Substitutions in a Minibinder Against a Hemerythrin-like Domain

The target is a hemerythrin-like domain-containing protein from Cyanophyceae.

Target sequence: MVATLDDTKRSAIAMEIADLKALQELLIATEEKLQPAVSGDTEISDRLNDFIRDDRENLAVIQEVLAKFDGGSVQPRDNIRQYIDQVNRLMDGTELTLYQKVSAYERIKHQAVMTGLIVHKASQVVGEDVKEAIGSLNQVNFKNRAHQEQLKGVMEVLGTRELTGKDPDQSVWARTQDAVAAVRGMFEGLTQ

Starting binder sequence: SRALDIEIRELSQKIDFMSKLLAGLDGMLRDLEAQYRQAERDGDEAARADALFTIRYLRSEMAGFIAVRDAFVQKRAEVRVLRAQ

The two are predicted to dock like this:
Amino acid sequence: MVATLDDTKRSAIAMEIADLKALQELLIATEEKLQPAVSGDTEISDRLNDFIRDDRENLAVIQEVLAKFDGGSVQPRDNIRQYIDQVNRLMDGTELTLYQKVSAYERIKHQAVMTGLIVHKASQVVGEDVKEAIGSLNQVNFKNRAHQEQLKGVMEVLGTRELTGKDPDQSVWARTQDAVAAVRGMFEGLTQ
Amino acid sequence: SRALDIEIRELSQKIDFMSKLLAGLDGMLRDLEAQYRQAERDGDEAARADALFTIRYLRSEMAGFIAVRDAFVQKRAEVRVLRAQ
């Protein structure tokens, strides 16, 4: 337990981490629901399999961190539970196209990235014991941000197919530009 | 002292992430170099020129990223000196 933080601040940080845990569970569930729909595209399917493996590892790390704050019993907030229910309804339904479902999935990644950033930033100003306790979340945050950047490419393919019936330009130049842009975004996030 | 230890760990994590990103770009660079050599063998001048242009672009961008990572490595060295005092 983080002993030097008052109960109110400790509980607030624990709730953010519990929210992150719930979002991570939703990511895995959503990835598993999307797999059959992308099974005909080897590159997208392999990418999603990599995300599932990473997200399962991330969940284990988040669970370990949460246990340091209140034995791991803290629950996600009501607004996060409502968001999860909404996403599950959309993913289970037929209202959204594949591209639209992947777009909604990318927004889950964005939410997880922002939640992890807030926990990280809070730790910088509340004490060294909190900073040490949440340090392993840095790898979770890095992976979620990397996944979010990679999803831009997946969405480009699926969106272009939906609009035109054709794949986007996959020239070596275009792919290299996309990779450089993703790395630049990641470097900018790391230099904050 | 504990504050400095934590800073060293965080800098190390960032450096490791930057290094992994650079390793990925290096893999792309090696693939491009192979494509360049294949285009030479095939006599495909357009493919060769496209590969060469892309190689030069990627090398230039990687040099910038390497400079950023090197700055973090230097910062970590400075923090380690302070920690040792």
């Amino acid at each position: 337990m983080v002993a030097t933080l008052d109960d109110t601040k400790r509980s607030a940080i624990a709730m953010e981490i519990a929210d992150l845990k719930a979002l991570q569970e939703l990511l895995i569930a959503t990835e598993e629901k999307l797999q059959p729909a992308v099974s005909g595209d080897t590159e997208i399917s392999d990418r999603l399999n990599d995300f599932i493996r990473d997200d399962r590892e991330n969940l284990a790390v988040i669970q370990e961190v949460l246990a340091k704050f209140d034995g791991g019993s803290v629950q996600p907030r009501d607004n996060i539970r409502q968001y999860i229910d909404q996403v599950n309804r959309l993913m289970d339904g037929t209202e959204l196209t594949l591209y639209q479902k992947v777009s909604a999935y990318e927004r889950i990644k964005h939410q997880a990235v922002m939640t992890g950033l807030i926990v990280h930033k809070a730790s910088q100003v509340v004490g060294e014991d909190v900073k040490e306790a949440i340090g392993s979340l840095n790898q979770v945050n890095f992976k979620n941000r990397a996944h979010q950047e990679q999803l831009k490419g997946v969405m480009e393919v699926l969106g272009t197919r939906e609009l035109t019936g054709k794949d986007p330009d996959q020239s070596v130049w275009a792919r290299t530009q996309d990779a450089v842009a993703a790395v630049r975004g990641m470097f900018e996030g790391l230099t904050q | 002292s504990r504050a400095l230890d934590i800073e060293i760990r965080e800098l190390s994590q960032k450096i490791d992430f930057m290094s992994k990103l650079l390793a990925g770009l290096d893999g792309m660079l090696r693939d491009l170099e192979a494509q360049y050599r294949q285009a030479e063998r095939d006599g495909d001048e357009a493919a060769r020129a496209d590969a060469l242009f892309t190689i030069r672009y990627l090398r230039s961008e990687m040099a910038g990223f390497i400079a950023v990572r090197d700055a973090f490595v230097q910062k970590r060295a400075e923090v380690r000196v302070l920690r040792a005092q």

Every structure and every binding outcome described here is computed; none has been measured.

The first design makes two substitutions, M18R and F53Y. Met18 lies in the binder's first helix, where it packs against the target's Phe187 and Leu190. Phe53 lies in the second helix and rests on the target's Trp173. Predicted affinity is far lower with the pair in place, so the starting design remains the best design so far. Neither new side chain can be placed with confidence, so there are no new contacts to compare. A likely contributor is the positive charge that Arg18 would bring to a greasy patch, but the two changes were made together and their effects cannot be separated.

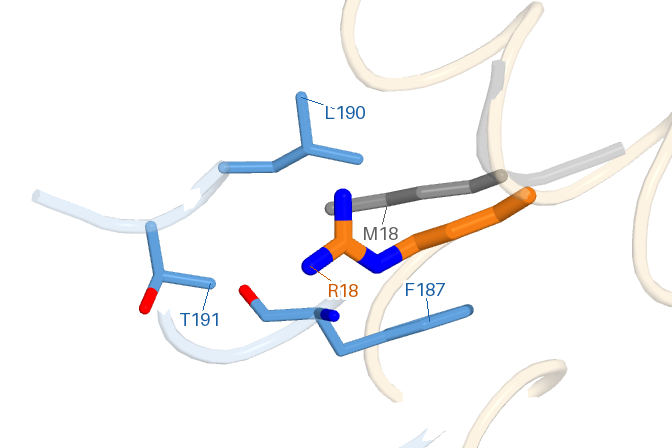
M18R near the target's Phe187, Leu190 and Thr191, laid onto the earlier design's pose, with the old side chain in gray, the new one in orange and the target's residues in blue. These views use one predicted model apiece and draw its polar contacts as dashes; some don't hold up in repeat predictions, and the text doesn't count them.

The second design returns to position 53 alone, with F53R. The residue being replaced is the same Phe53, whose one target contact is Trp173. This design is predicted to bind better than the start, and it becomes the best design so far. Arg53 still packs on Trp173, and elsewhere the binder's Arg9 gains a contact with the target's Gly135. A reasonable inference is that arginine suits this spot because its long side chain can lie against a large aromatic ring while its charge stays in contact with water.

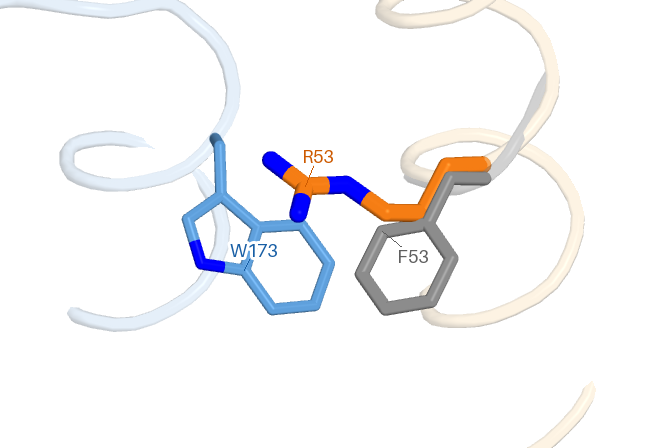
F53R beside the target's Trp173.

Next comes L32T, in the first helix. Leu32 packs on the target's Val172, and threonine is both smaller and more polar. The calculation sees essentially no difference, and the best design so far stays as it was. Thr32 still reaches Val172, although the binder's nearby Thr54 loses its contact with the target's Trp173. Since the contact with Val172 survives the trimming, leucine's extra bulk probably contributes little here.

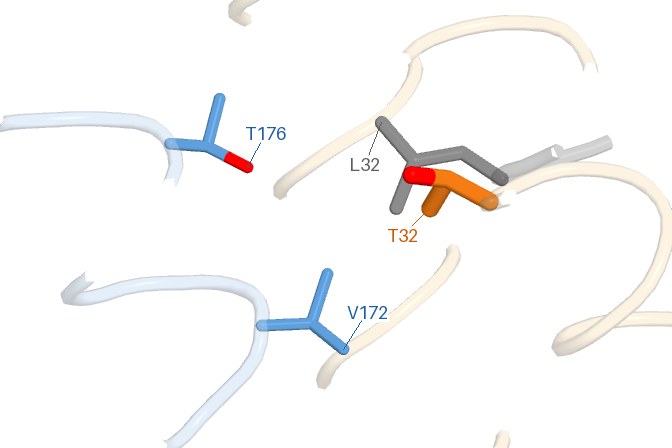
L32T near the target's Val172 and Thr176.

T54A then shortens a residue in the second helix. Thr54 touches three target residues, Val172, Trp173 and Thr176. Predicted affinity is about level with that of the best design so far, which is kept. Ala54 holds on to Trp173 and Thr176 but gives up Val172, and the binder's Tyr57 and Leu58 both lose their contacts with Thr176. On contacts alone one might expect a penalty, and the contacts do not explain why none appears.

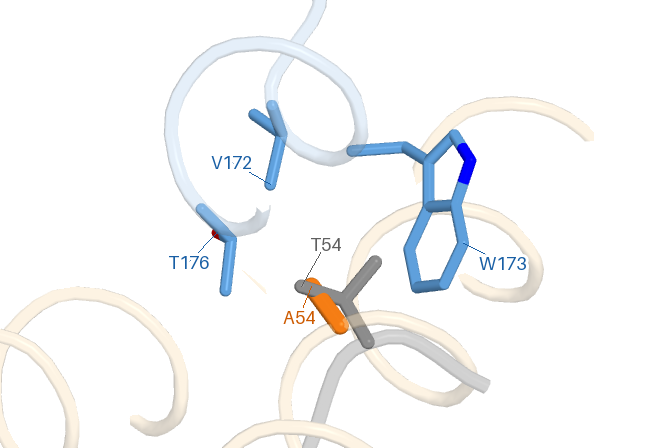
T54A near the target's Val172, Trp173 and Thr176.

The same position is now made larger instead, with T54Q. Thr54 again starts from its contacts with the target's Val172, Trp173 and Thr176. This substitution is disfavored by the calculation, and threonine stays. Gln54 packs on Val172 and Trp173 and forms a hydrogen bond to Thr176, while Leu58 loses its contact with Thr176. The added hydrogen bond evidently does not pay for the change. Because alanine is tolerated here, the trouble may lie in glutamine's greater size rather than in the loss of threonine itself.

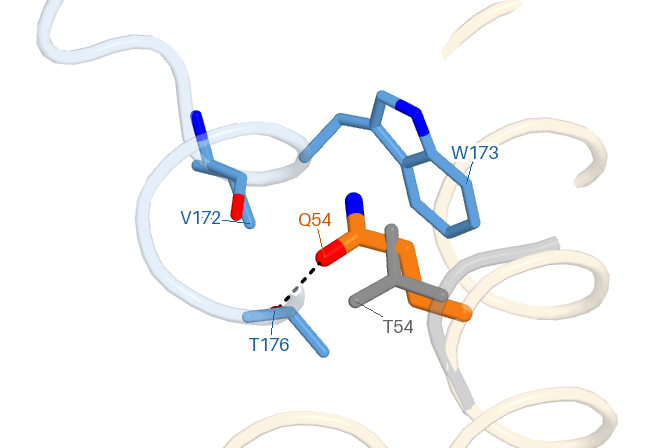
T54Q near the target's Val172, Trp173 and Thr176.

L82R changes a residue near the end of the second helix. Leu82 has no steady contact with the target. The outcome is a near tie, and the best design so far is unchanged. Arg82 finds no steady contact either, which fits the result: a side chain away from the interface has little direct influence on predicted binding, even when a greasy residue becomes a charged one.

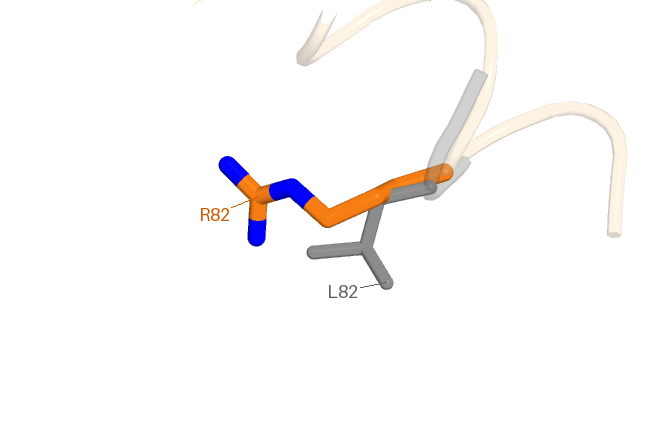
L82R, with no target residue close enough to be drawn.

L25H brings the focus back to the middle of the first helix. Leu25 packs on the target's Val183, one greasy side chain against another. With histidine in its place, the design is predicted to bind far worse, and leucine is retained. His25 has no confidently modelled position, so its contacts cannot be described. The probable reason is polarity, since histidine is a poorer partner than leucine for a valine in a water-excluding patch.

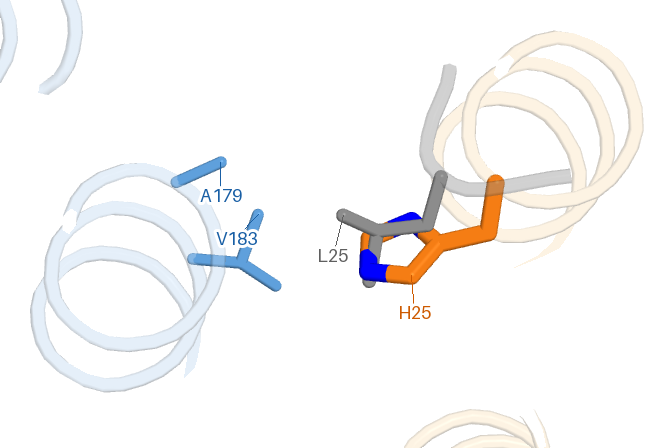
L25H near the target's Ala179 and Val183, laid onto the earlier design's pose.

I6L is a subtle exchange near the start of the first helix. Isoleucine and leucine have the same atoms, branched differently. Ile6 packs on the target's Glu128 and Lys131. The leucine version is favored by the calculation and becomes the best design so far, now carrying F53R and I6L. Leu6 keeps both contacts and adds the target's Glu132. Close by, the binder's Arg9 lets go of Gly135, and its side chain instead forms hydrogen bonds to the backbone of Lys131 and Glu132. The different branching may let residue 6 fit this surface more fully, and the new hydrogen bonds from Arg9 may add to the gain.

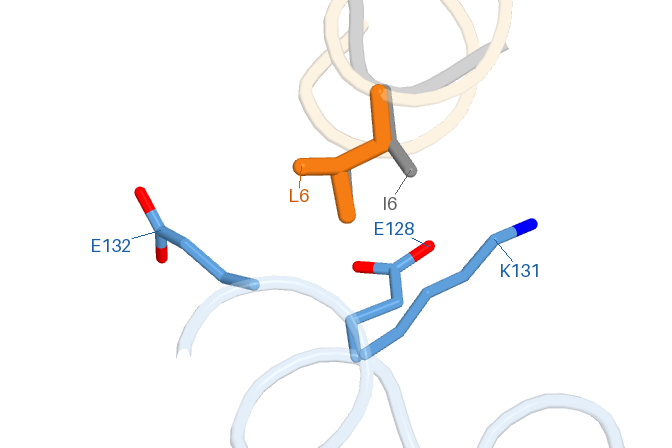
I6L near the target's Glu128, Lys131 and Glu132.

E10L replaces a charged residue one turn further along the same helix. Glu10 makes only loose contacts, with the target's His120, Lys131 and Asn138. Predicted affinity drops sharply, and glutamate stays. Leu10 keeps just a slight contact with Asn138. The neighborhood suffers too: the binder's Arg2 and Leu6 both lose their packing on Glu128, and Arg9 loses its hydrogen bond to the backbone of Lys131. One likely factor is the loss of a negative charge near the positively charged Lys131, which would make Glu10 matter more than its few contacts suggest.

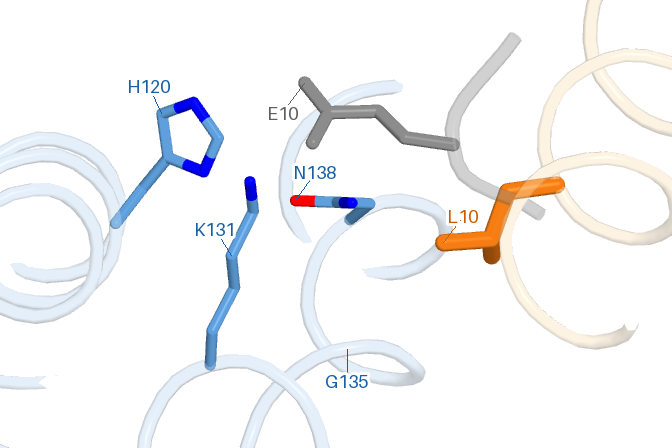
E10L near the target's His120, Lys131, Gly135 and Asn138.

F72K takes up a residue late in the second helix. Phe72 packs on the target's Thr191. The lysine version is predicted to bind worse, and phenylalanine is kept. Lys72 packs on Thr191 as well, so the listed contacts do not account for the drop. The exchange of a broad aromatic ring for a flexible, charged chain is a possible cause.

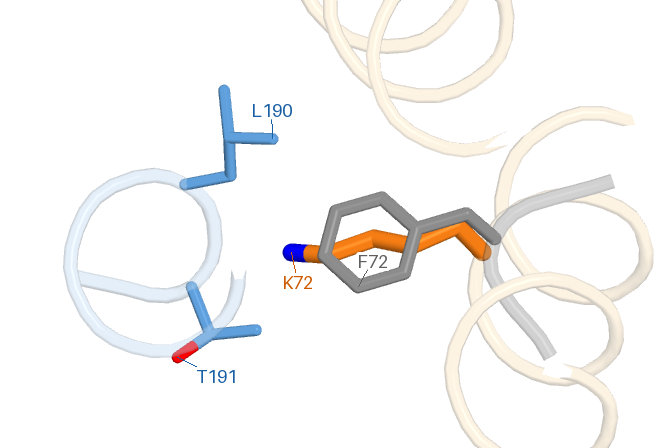
F72K near the target's Leu190 and Thr191.

The following design joins R2W, at the start of the first helix, with F65Y, in the second. Arg2 packs on the target's Glu128 and forms salt bridges with Asp129 and Glu132. Phe65 packs on Val180, Val183, Arg184 and Phe187. Together the two substitutions bring a large fall in predicted affinity, and neither is carried forward. Trp2 touches Glu128, Asp129 and Glu132 and forms a hydrogen bond to Glu132, but it has no positive charge with which to make salt bridges. Tyr65 keeps its other partners and loses Val180. The lost charge pairing is a plausible cause, though the pair does not show how much each change contributes.

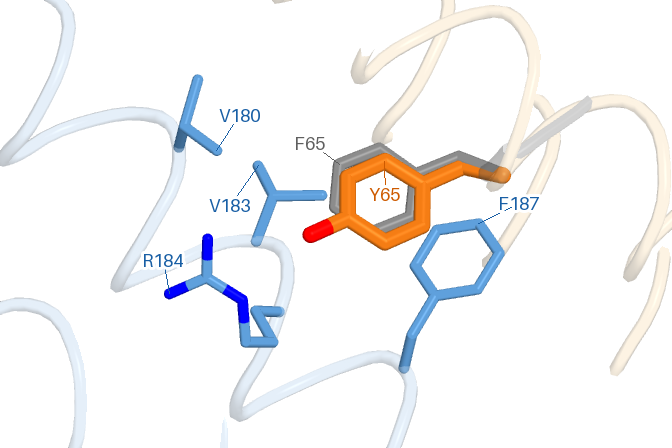
F65Y near the target's Val180, Val183, Arg184 and Phe187.

E10A and F65M are combined in the design after that. Glu10 has its loose contacts with the target's His120, Lys131 and Asn138, and Phe65 has its packing on Val180, Val183, Arg184 and Phe187. The pair is strongly disfavored by the calculation, so both original residues remain. Ala10 has no steady contact. Met65, like the tyrosine tried before it, keeps Val183, Arg184 and Phe187 but not Val180. Arg9 also loses both of its backbone hydrogen bonds, and Gln13 no longer packs on Asn138. Loss of the negative charge at position 10 could again be involved, as E10L alone was also far worse, but the share due to F65M is unknown.

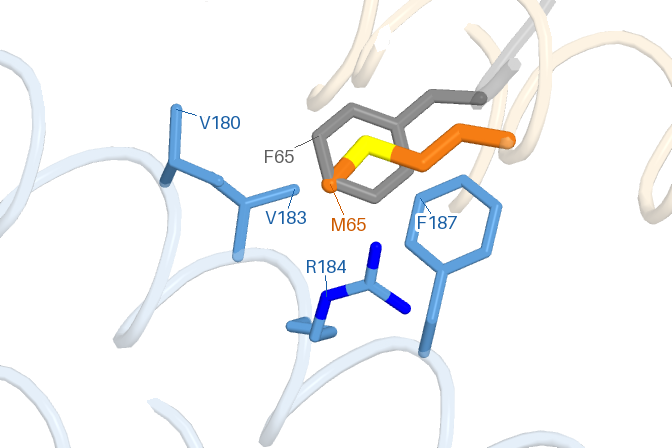
F65M near the target's Val180, Val183, Arg184 and Phe187.

Q13S and M18Y both fall in the first helix. Gln13 packs on the target's Asn138 and hydrogen-bonds to it, and its side chain also hydrogen-bonds to the backbone of Gly135. Met18 packs on Phe187 and Leu190. Predicted affinity is much lower for this pair, and the best design so far stands. Neither Ser13 nor Tyr18 has a trustworthy modelled position. Serine is much shorter than glutamine and may not reach the same partners, but the two effects remain entangled.

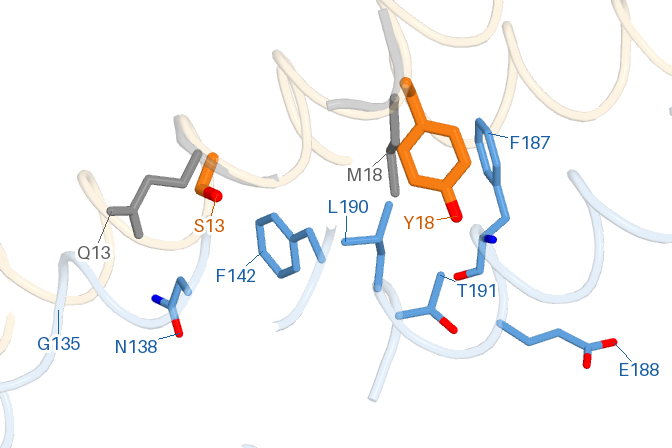
M18Y and Q13S near the target's Gly135, Asn138, Phe142, Phe187, Glu188, Leu190 and Thr191, laid onto the earlier design's pose.

L58A and F72Y are two changes in the second helix. Leu58 packs on the target's Thr176, and Phe72 packs on Thr191. The combination is predicted to bind better, and both substitutions enter the best design so far. Ala58 has only a slight contact with Thr176, Tyr72 still packs on Thr191, and the binder's Met28 loses its contact with Ala179. The contacts show no clear source for the gain, and neither change can be given the credit. Tyrosine does at least preserve the aromatic ring that lysine removed from position 72.

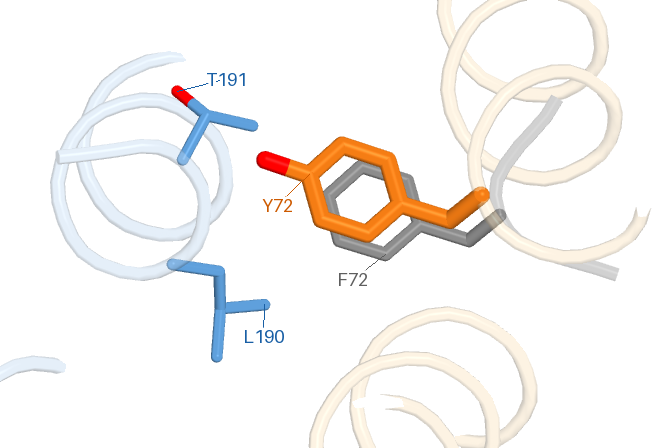
F72Y near the target's Leu190 and Thr191.

R9F substitutes an aromatic residue for a charged one in the first helix. Arg9's side chain hydrogen-bonds to the backbone of the target's Lys131 and Glu132. The phenylalanine version is predicted to bind far worse, and arginine stays. The whole modelled pose shifts, leaving Phe9 against the target's Leu163. Arg2 loses its packing on Glu128 and its salt bridge with Asp129, and Leu6 also loses Glu128. Phenylalanine's side chain cannot form the hydrogen bonds that arginine made, which probably helps to explain the change.

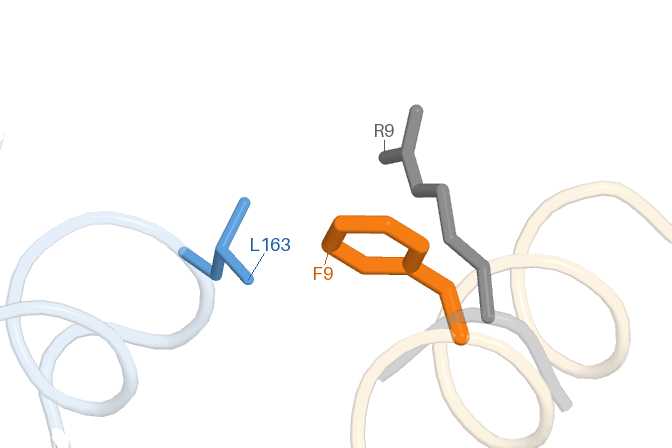
R9F near the target's Leu163, with the old binder laid onto the new pose.

The best design overall carries I6L, F53R, L58A and F72Y, and its predicted affinity is far higher than that of the start.

Final binder sequence: SRALDLEIRELSQKIDFMSKLLAGLDGMLRDLEAQYRQAERDGDEAARADALRTIRYARSEMAGFIAVRDAYVQKRAEVRVLRAQ

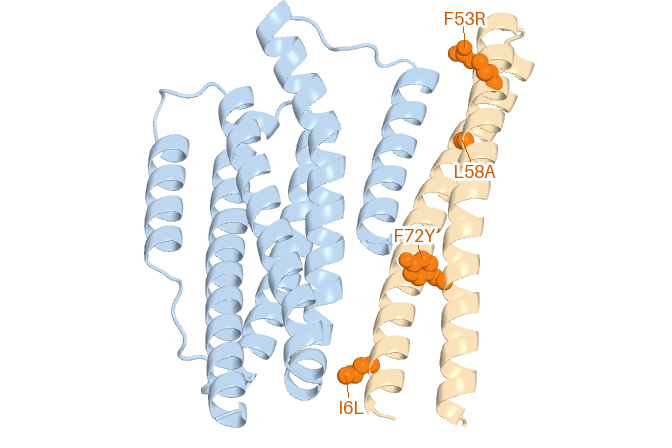
The whole final complex, with the target in pale blue, the binder in pale orange and the side chains that differ from the start as orange spheres.

The predictions favor a binder that meets this target in three ways. Along the middle of the interface, the target's Val183, Phe187 and Leu190 call for greasy side chains. Leu25 is the clearest case, since histidine there was costly by itself. Met18 and Phe65 fill similar roles, but their replacements were tested only in pairs, so the evidence for them is weaker.

Near the start of the first helix, the target offers acidic residues and exposed backbone. Arg9 is well supported there, and Leu6 is favored over isoleucine. Arg2, with its salt bridges to Asp129 and Glu132, and Gln13, with its hydrogen bonds, look valuable but were changed only alongside other residues. Glu10 is worth keeping despite its loose contacts, because removing its charge went badly both alone and in a pair.

Around the target's Trp173, arginine at position 53 is favored over phenylalanine. Position 54 accepts threonine or alanine but not the larger glutamine. Position 72 appears to prefer an aromatic residue to lysine, although tyrosine was tested only together with L58A. Positions 32 and 82 tolerate the changes tried, which leaves them open to other design needs.

What to avoid, on these predictions, is a polar residue at position 25, the loss of charge at positions 9 and 10, and the assumption that keeping a contact, or adding a hydrogen bond, is enough to preserve binding.